The target is a thioredoxin family protein from Lactiplantibacillus plantarum.

Target sequence: MRQRLSKKTPAVLLFYQLGCRDCRQIAPQVLRSEFKNYFSQTLQIVNINTQKAENRRYLTQFKVTQTPTLIRYDHGQVTRYQGTNLTKIKHLLTEN

Starting nanobody sequence: EVQLVESGGGLVQPGGSLTLSCAASGFTVSDSYMAWYRQAPGKKRELVAYIDPFGVTAYMDSVKGRFTISRDNAKNSVYLQMNSLRAEDTAVYYCAKLGGTITRVSLGPLDYWGQGTLVTVSS

All structures and binding outcomes described here are computed rather than measured.

Would a candidate with the binder edits F54H in CDR2 and I102L in CDR3 outcompete the starting design?

Prediction: No, plausibly it would lose. F54 originally nestles among target Y16, L18, C23, R24 and A27, while I102 only grazes target V46. Histidine may be too polar for that pocket, but the candidate cannot be placed reliably, and either edit could be responsible.

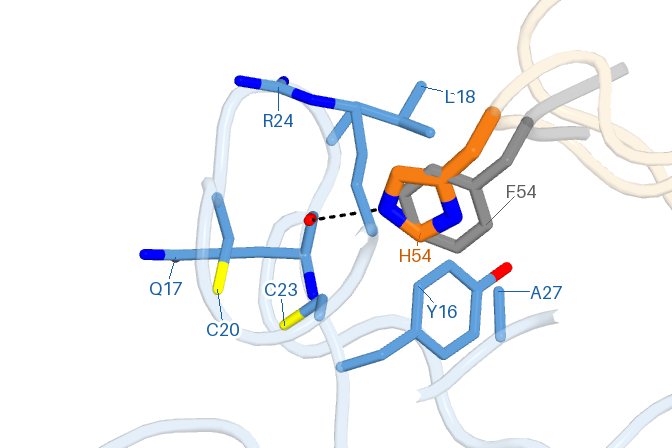
F54H beside target Y16, L18, C23, R24 and A27, with the old side chain gray, the new one orange and target residues blue. These views use one predicted model apiece and draw its polar contacts as dashes; the text follows the consensus of the predictions, so the two can differ.

Is L98N, in CDR3, a gain, a loss or neutral for binding?

Prediction: A gain. The leucine has no lasting contact, whereas asparagine hydrogen-bonds to target N47, suggesting that a polar group suits this spot. The pose shifts, bringing binder P53 against target Y16 and costing binder Y33 its own bond to N47. This candidate becomes the running best.

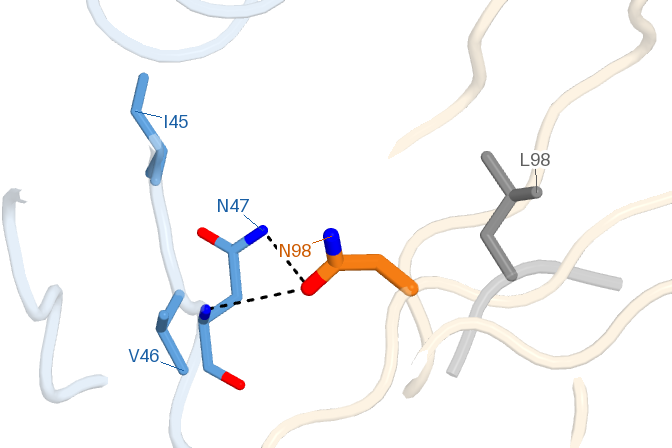
L98N beside target I45, V46 and N47.

Would S32F in CDR1 with T57W in CDR2 strengthen the binder's grip?

Prediction: No, the grip weakens greatly. S32 makes no stable contact, and T57 just brushes target L31. Two bulky rings might crowd these loops, but there is no dependable pose to confirm it.

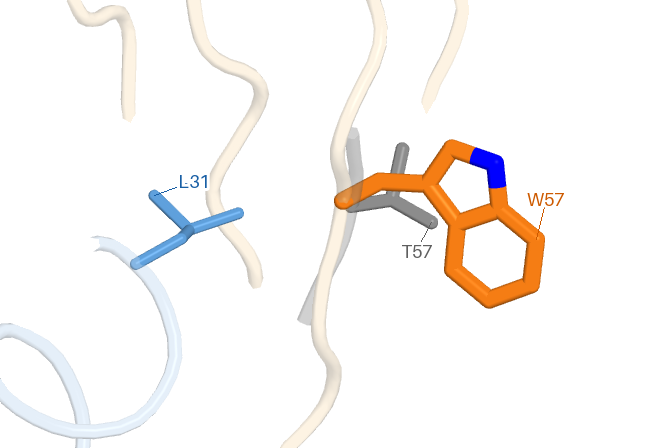
T57W near target L31, overlaid on the earlier pose.

Is the effect of F54L on affinity enhancing, neutral or detrimental?

Prediction: Detrimental. Leucine keeps the hydrophobic character but lacks the flat ring that sits between target Y16 and the helix bearing C23, R24 and A27. The new pose is uncertain, though the result suggests that shape matters here.

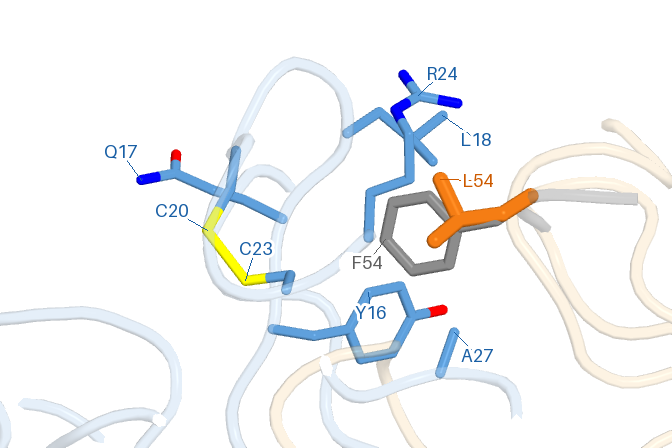
F54L overlaid on the earlier pose, among target Y16, L18, C23, R24 and A27.

Is the N98Y candidate worse at binding than the running best?

Prediction: Yes, it is worse. The amide that bonds to target N47 gives way to a large ring, and no convincing pose emerges. Tyrosine may be too bulky beside this target strand.

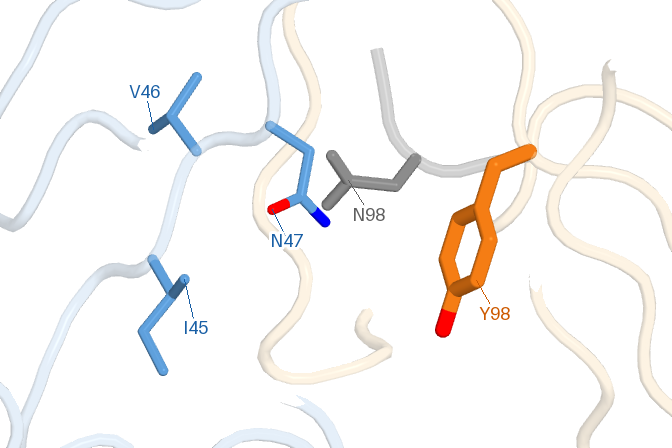
N98Y beside target I45, V46 and N47.

Would the N98S candidate outcompete the running best?

Prediction: Plausibly not; they look evenly matched. Serine loses the bond to target N47, and the binder shifts. Its P53 moves from target Y16 to L18, its V56 reaches target A27, and target K52 trades a salt bridge with binder D31 for packing with binder T101. These adjustments may offset the lost bond. The running best keeps N98.

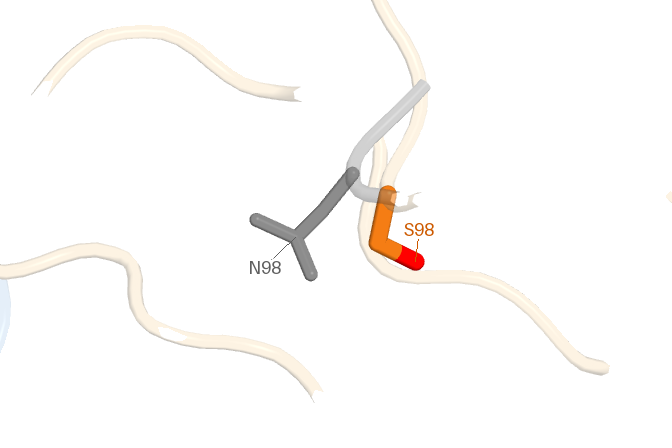
N98S with the old binder laid onto the new pose and no target residue close enough to draw.

Do F54M and N98L together amount to a gain, a loss or no change in binding?

Prediction: A large loss. The binder gives up both its ring beside target Y16 and its amide bonded to target N47, and its placement becomes unclear. Both edits may contribute.

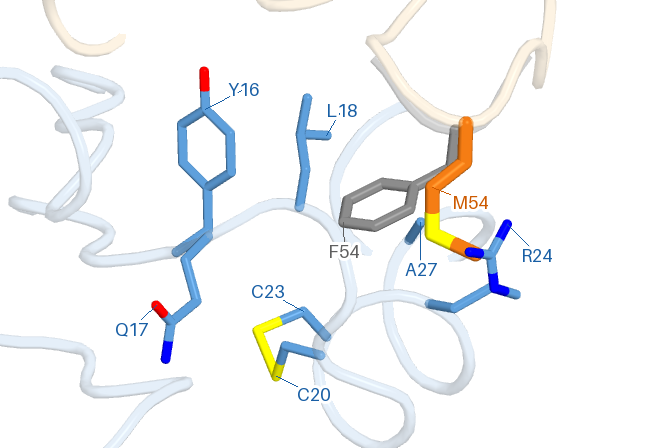
F54M overlaid on the earlier pose, near target Y16, L18, C23, R24 and A27.

Would F54Y with T57R tighten the binder's hold?

Prediction: No, it loosens the hold. One edit adds a hydroxyl to the ring in the largely nonpolar pocket. The other puts a long, charged side chain where threonine skims target L31. Either could be a poor match, and no reliable pose tells them apart.

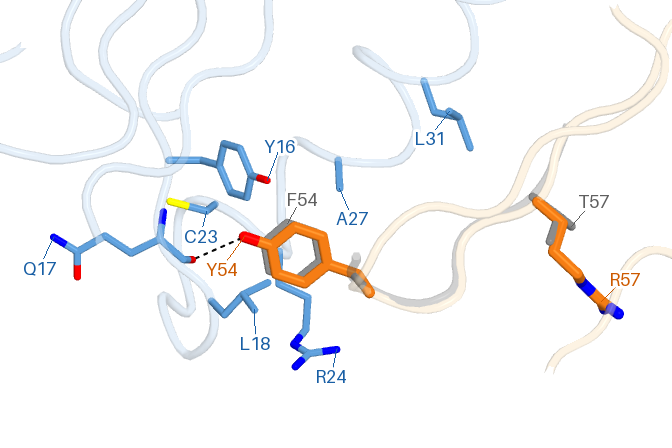
F54Y and T57R with target Y16, L18, C23, R24, A27 and L31.

Are Y50F in CDR2 and P109G in CDR3 jointly enhancing, neutral or detrimental to affinity?

Prediction: Enhancing. Y50 lies against target L31 and E34, hydrogen-bonding to the latter. Without the hydroxyl, F50 settles against target L31 and F35, a hydrophobic pair that probably suits it. In the shifted pose, binder Y33 regains its bond to target N47 and binder V56 meets target A27, while binder M60 leaves target F35.

Position 109 holds no steady contact before or after, but glycine could help by freeing the loop, so neither edit gets sole credit. Both enter the running best.

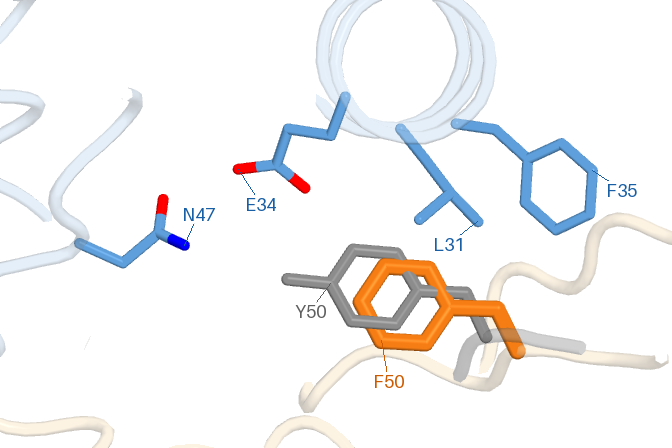
Y50F among target L31, E34, F35 and N47.

Does a candidate with F54Y and the CDR3 edit G108A bind worse than the running best?

Prediction: Yes, it does. Y54 stays in the pocket and adds hydrogen bonds to the backbone of target Q17 and, through its own backbone, to target R24. However, it leaves target L18, and binder V56 leaves target A27. A108 also loses glycine's faint contact with target Y38 and Q41. Added hydrogen bonds apparently need not repay lost packing.

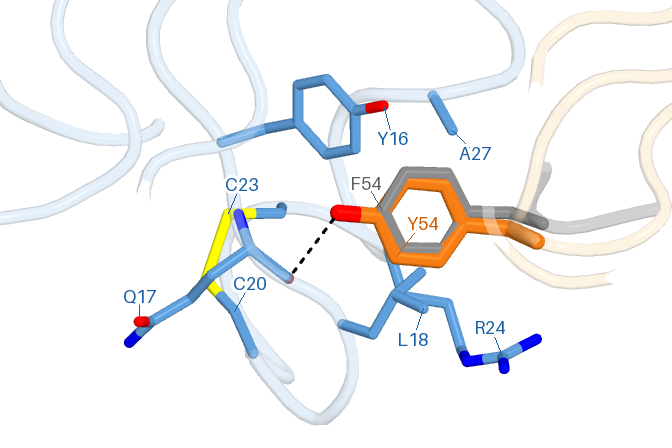
F54Y among target Y16, Q17, L18, C23, R24 and A27.

Is F54M alone a gain, a loss or neutral for binding?

Prediction: A large loss. Methionine is hydrophobic but flexible, and probably cannot reproduce the broad, rigid surface that phenylalanine offers target Y16 and its neighbors. The candidate has no trustworthy pose.

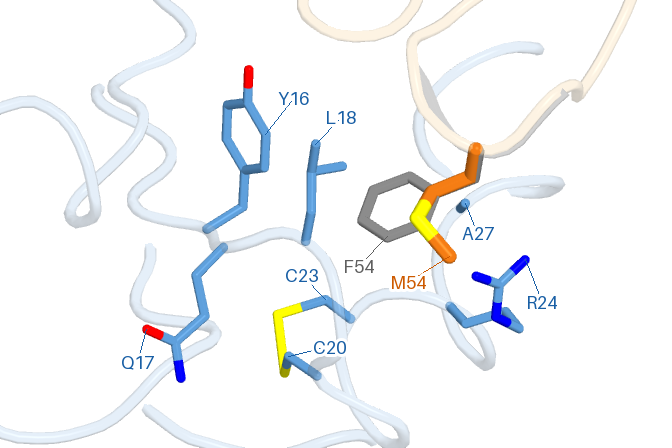
F54M laid onto the earlier pose beside target Y16, L18, C23, R24 and A27.

Would F54D strengthen the grip on the target?

Prediction: No, it weakens the grip sharply. Target R24 might seem a partner for aspartate, but no clear pose supports that pairing. Removing the ring and placing a charge among target Y16, L18 and A27 is likely costly.

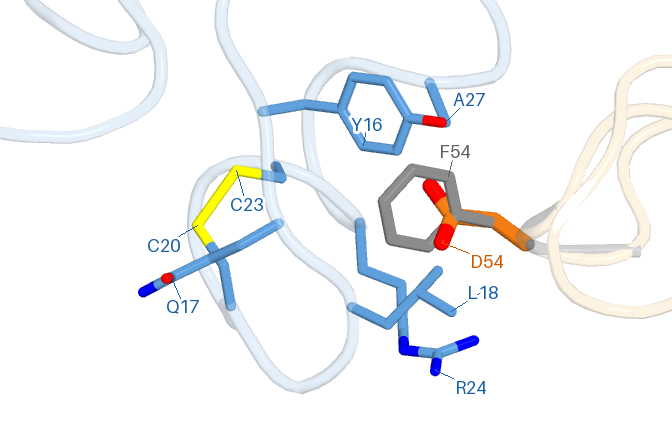
F54D laid onto the earlier pose beside target Y16, L18, C23, R24 and A27.

Is D52T in CDR2 with T101G in CDR3 enhancing, neutral or detrimental to affinity?

Prediction: Enhancing. D52 scarcely reaches target A27 and L31, whereas the uncharged T52 rests against L31. G101 gives up threonine's packing with target K52, keeps the backbone bond to target N55 and adds a backbone-to-backbone bond with target N49. Losing the side chain may let the loop lie closer. Binder P53 also meets target L18, while binder Y33 loses its bond to target N47. Both edits are carried forward.

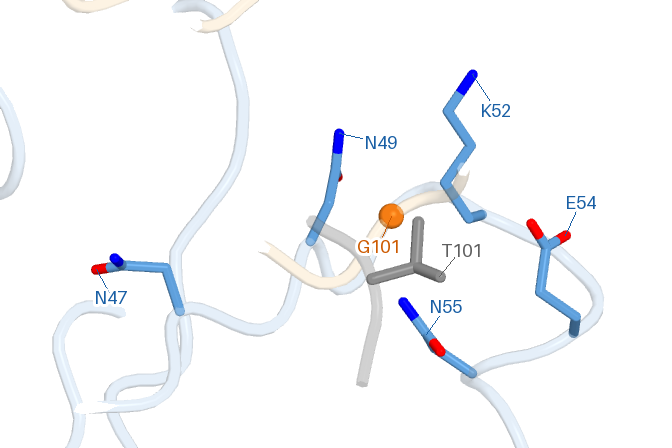
T101G near target N47, N49, K52, E54 and N55.

Would the G101T candidate outcompete the running best?

Prediction: No, plausibly it would lose by a wide margin. Threonine touches target E54 but forfeits the backbone bonds to target N49 and N55, and binder T103 loses a bond to target N47. New contacts, including binder I102 against target Y58, apparently cannot compensate. Because binder T52 stays, this reversal isolates the value of glycine.

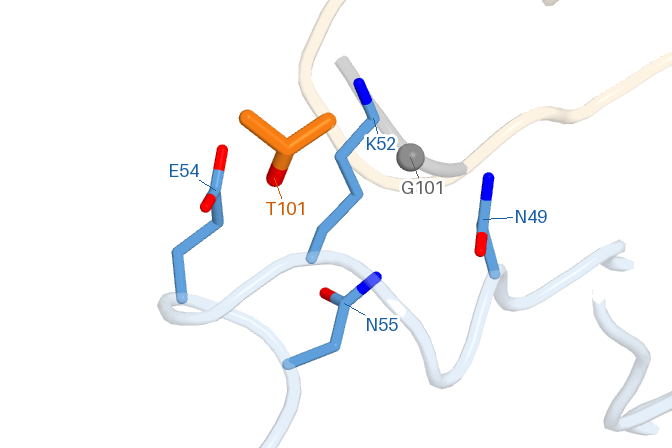
G101T near target N49, K52, E54 and N55.

Is T52D with the CDR3 edit D111Y a gain, a loss or neutral for binding?

Prediction: A large loss. Position 52 exchanges packing against target L31 for a glancing contact with target A27, while position 111 has no steady partner either way. The pose shifts, and although binder F54 reaches target L18, binder G101 and T103 lose backbone bonds to target N49, N55 and N47. Either edit could be displacing CDR3.

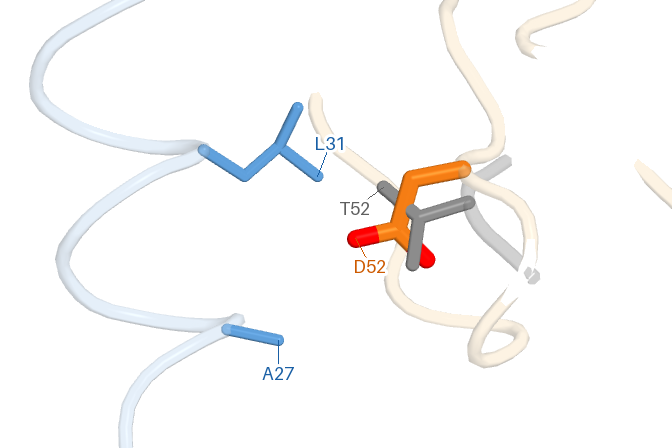
T52D beside target A27 and L31.

Would G101S strengthen how the binder grips the target?

Prediction: No, it weakens the grip. Serine bonds to the backbone of target I45 and touches target V46, replacing glycine's bonds to target N49 and N55. In the shifted pose, binder G100 takes over from T103 in bonding to target N47, and binder R104 leaves target V46. Even a small side chain seems to alter how the loop aligns with this strand.

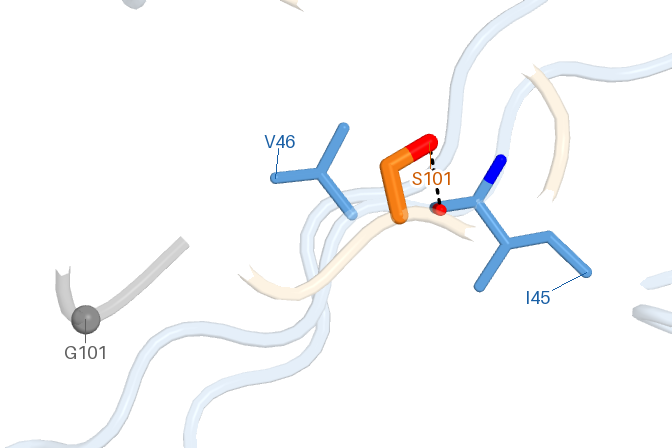
G101S near target I45 and V46, with the old binder laid onto the new pose.

The overall best design carries Y50F, D52T, L98N, T101G and P109G. It is predicted to bind far better than the start, with moderate confidence in its modelled interface.

Final sequence: EVQLVESGGGLVQPGGSLTLSCAASGFTVSDSYMAWYRQAPGKKRELVAFITPFGVTAYMDSVKGRFTISRDNAKNSVYLQMNSLRAEDTAVYYCAKNGGGITRVSLGGLDYWGQGTLVTVSS

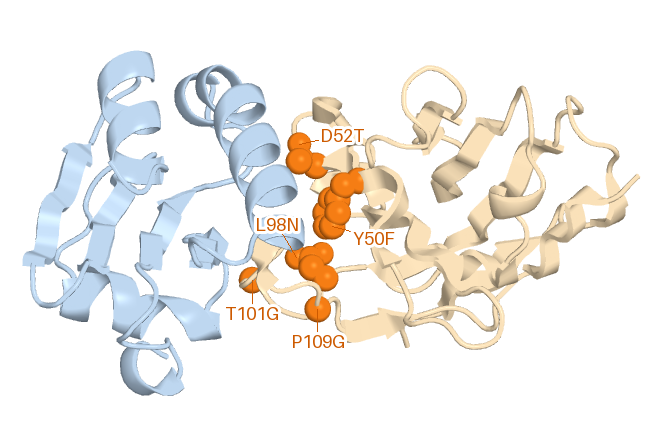
The final complex, with the target pale blue, the binder pale orange and side chains that differ from the start as orange spheres.

The predictions favor a binder that combines hydrophobic packing through CDR2 with backbone hydrogen bonds through CDR3. Binder F54 fills the pocket formed by target Y16, C23, R24 and A27, while binder L47, F50, T52, V56 and A58 cover the surface around target L31, F35 and Y38. Support for F50, T52 and G109 comes only from paired edits. Along the target's N47 to N49 strand, the predictions favor glycine at binder position 101, backbone pairing by T103, and a small polar side chain, asparagine or serine, at 98.

They disfavor replacing binder F54, especially with methionine or aspartate, adding a side chain at 101, or placing a bulky one at 98. Less certainly, since those edits come in pairs, they also disfavor aspartate at 52 and large side chains at 57.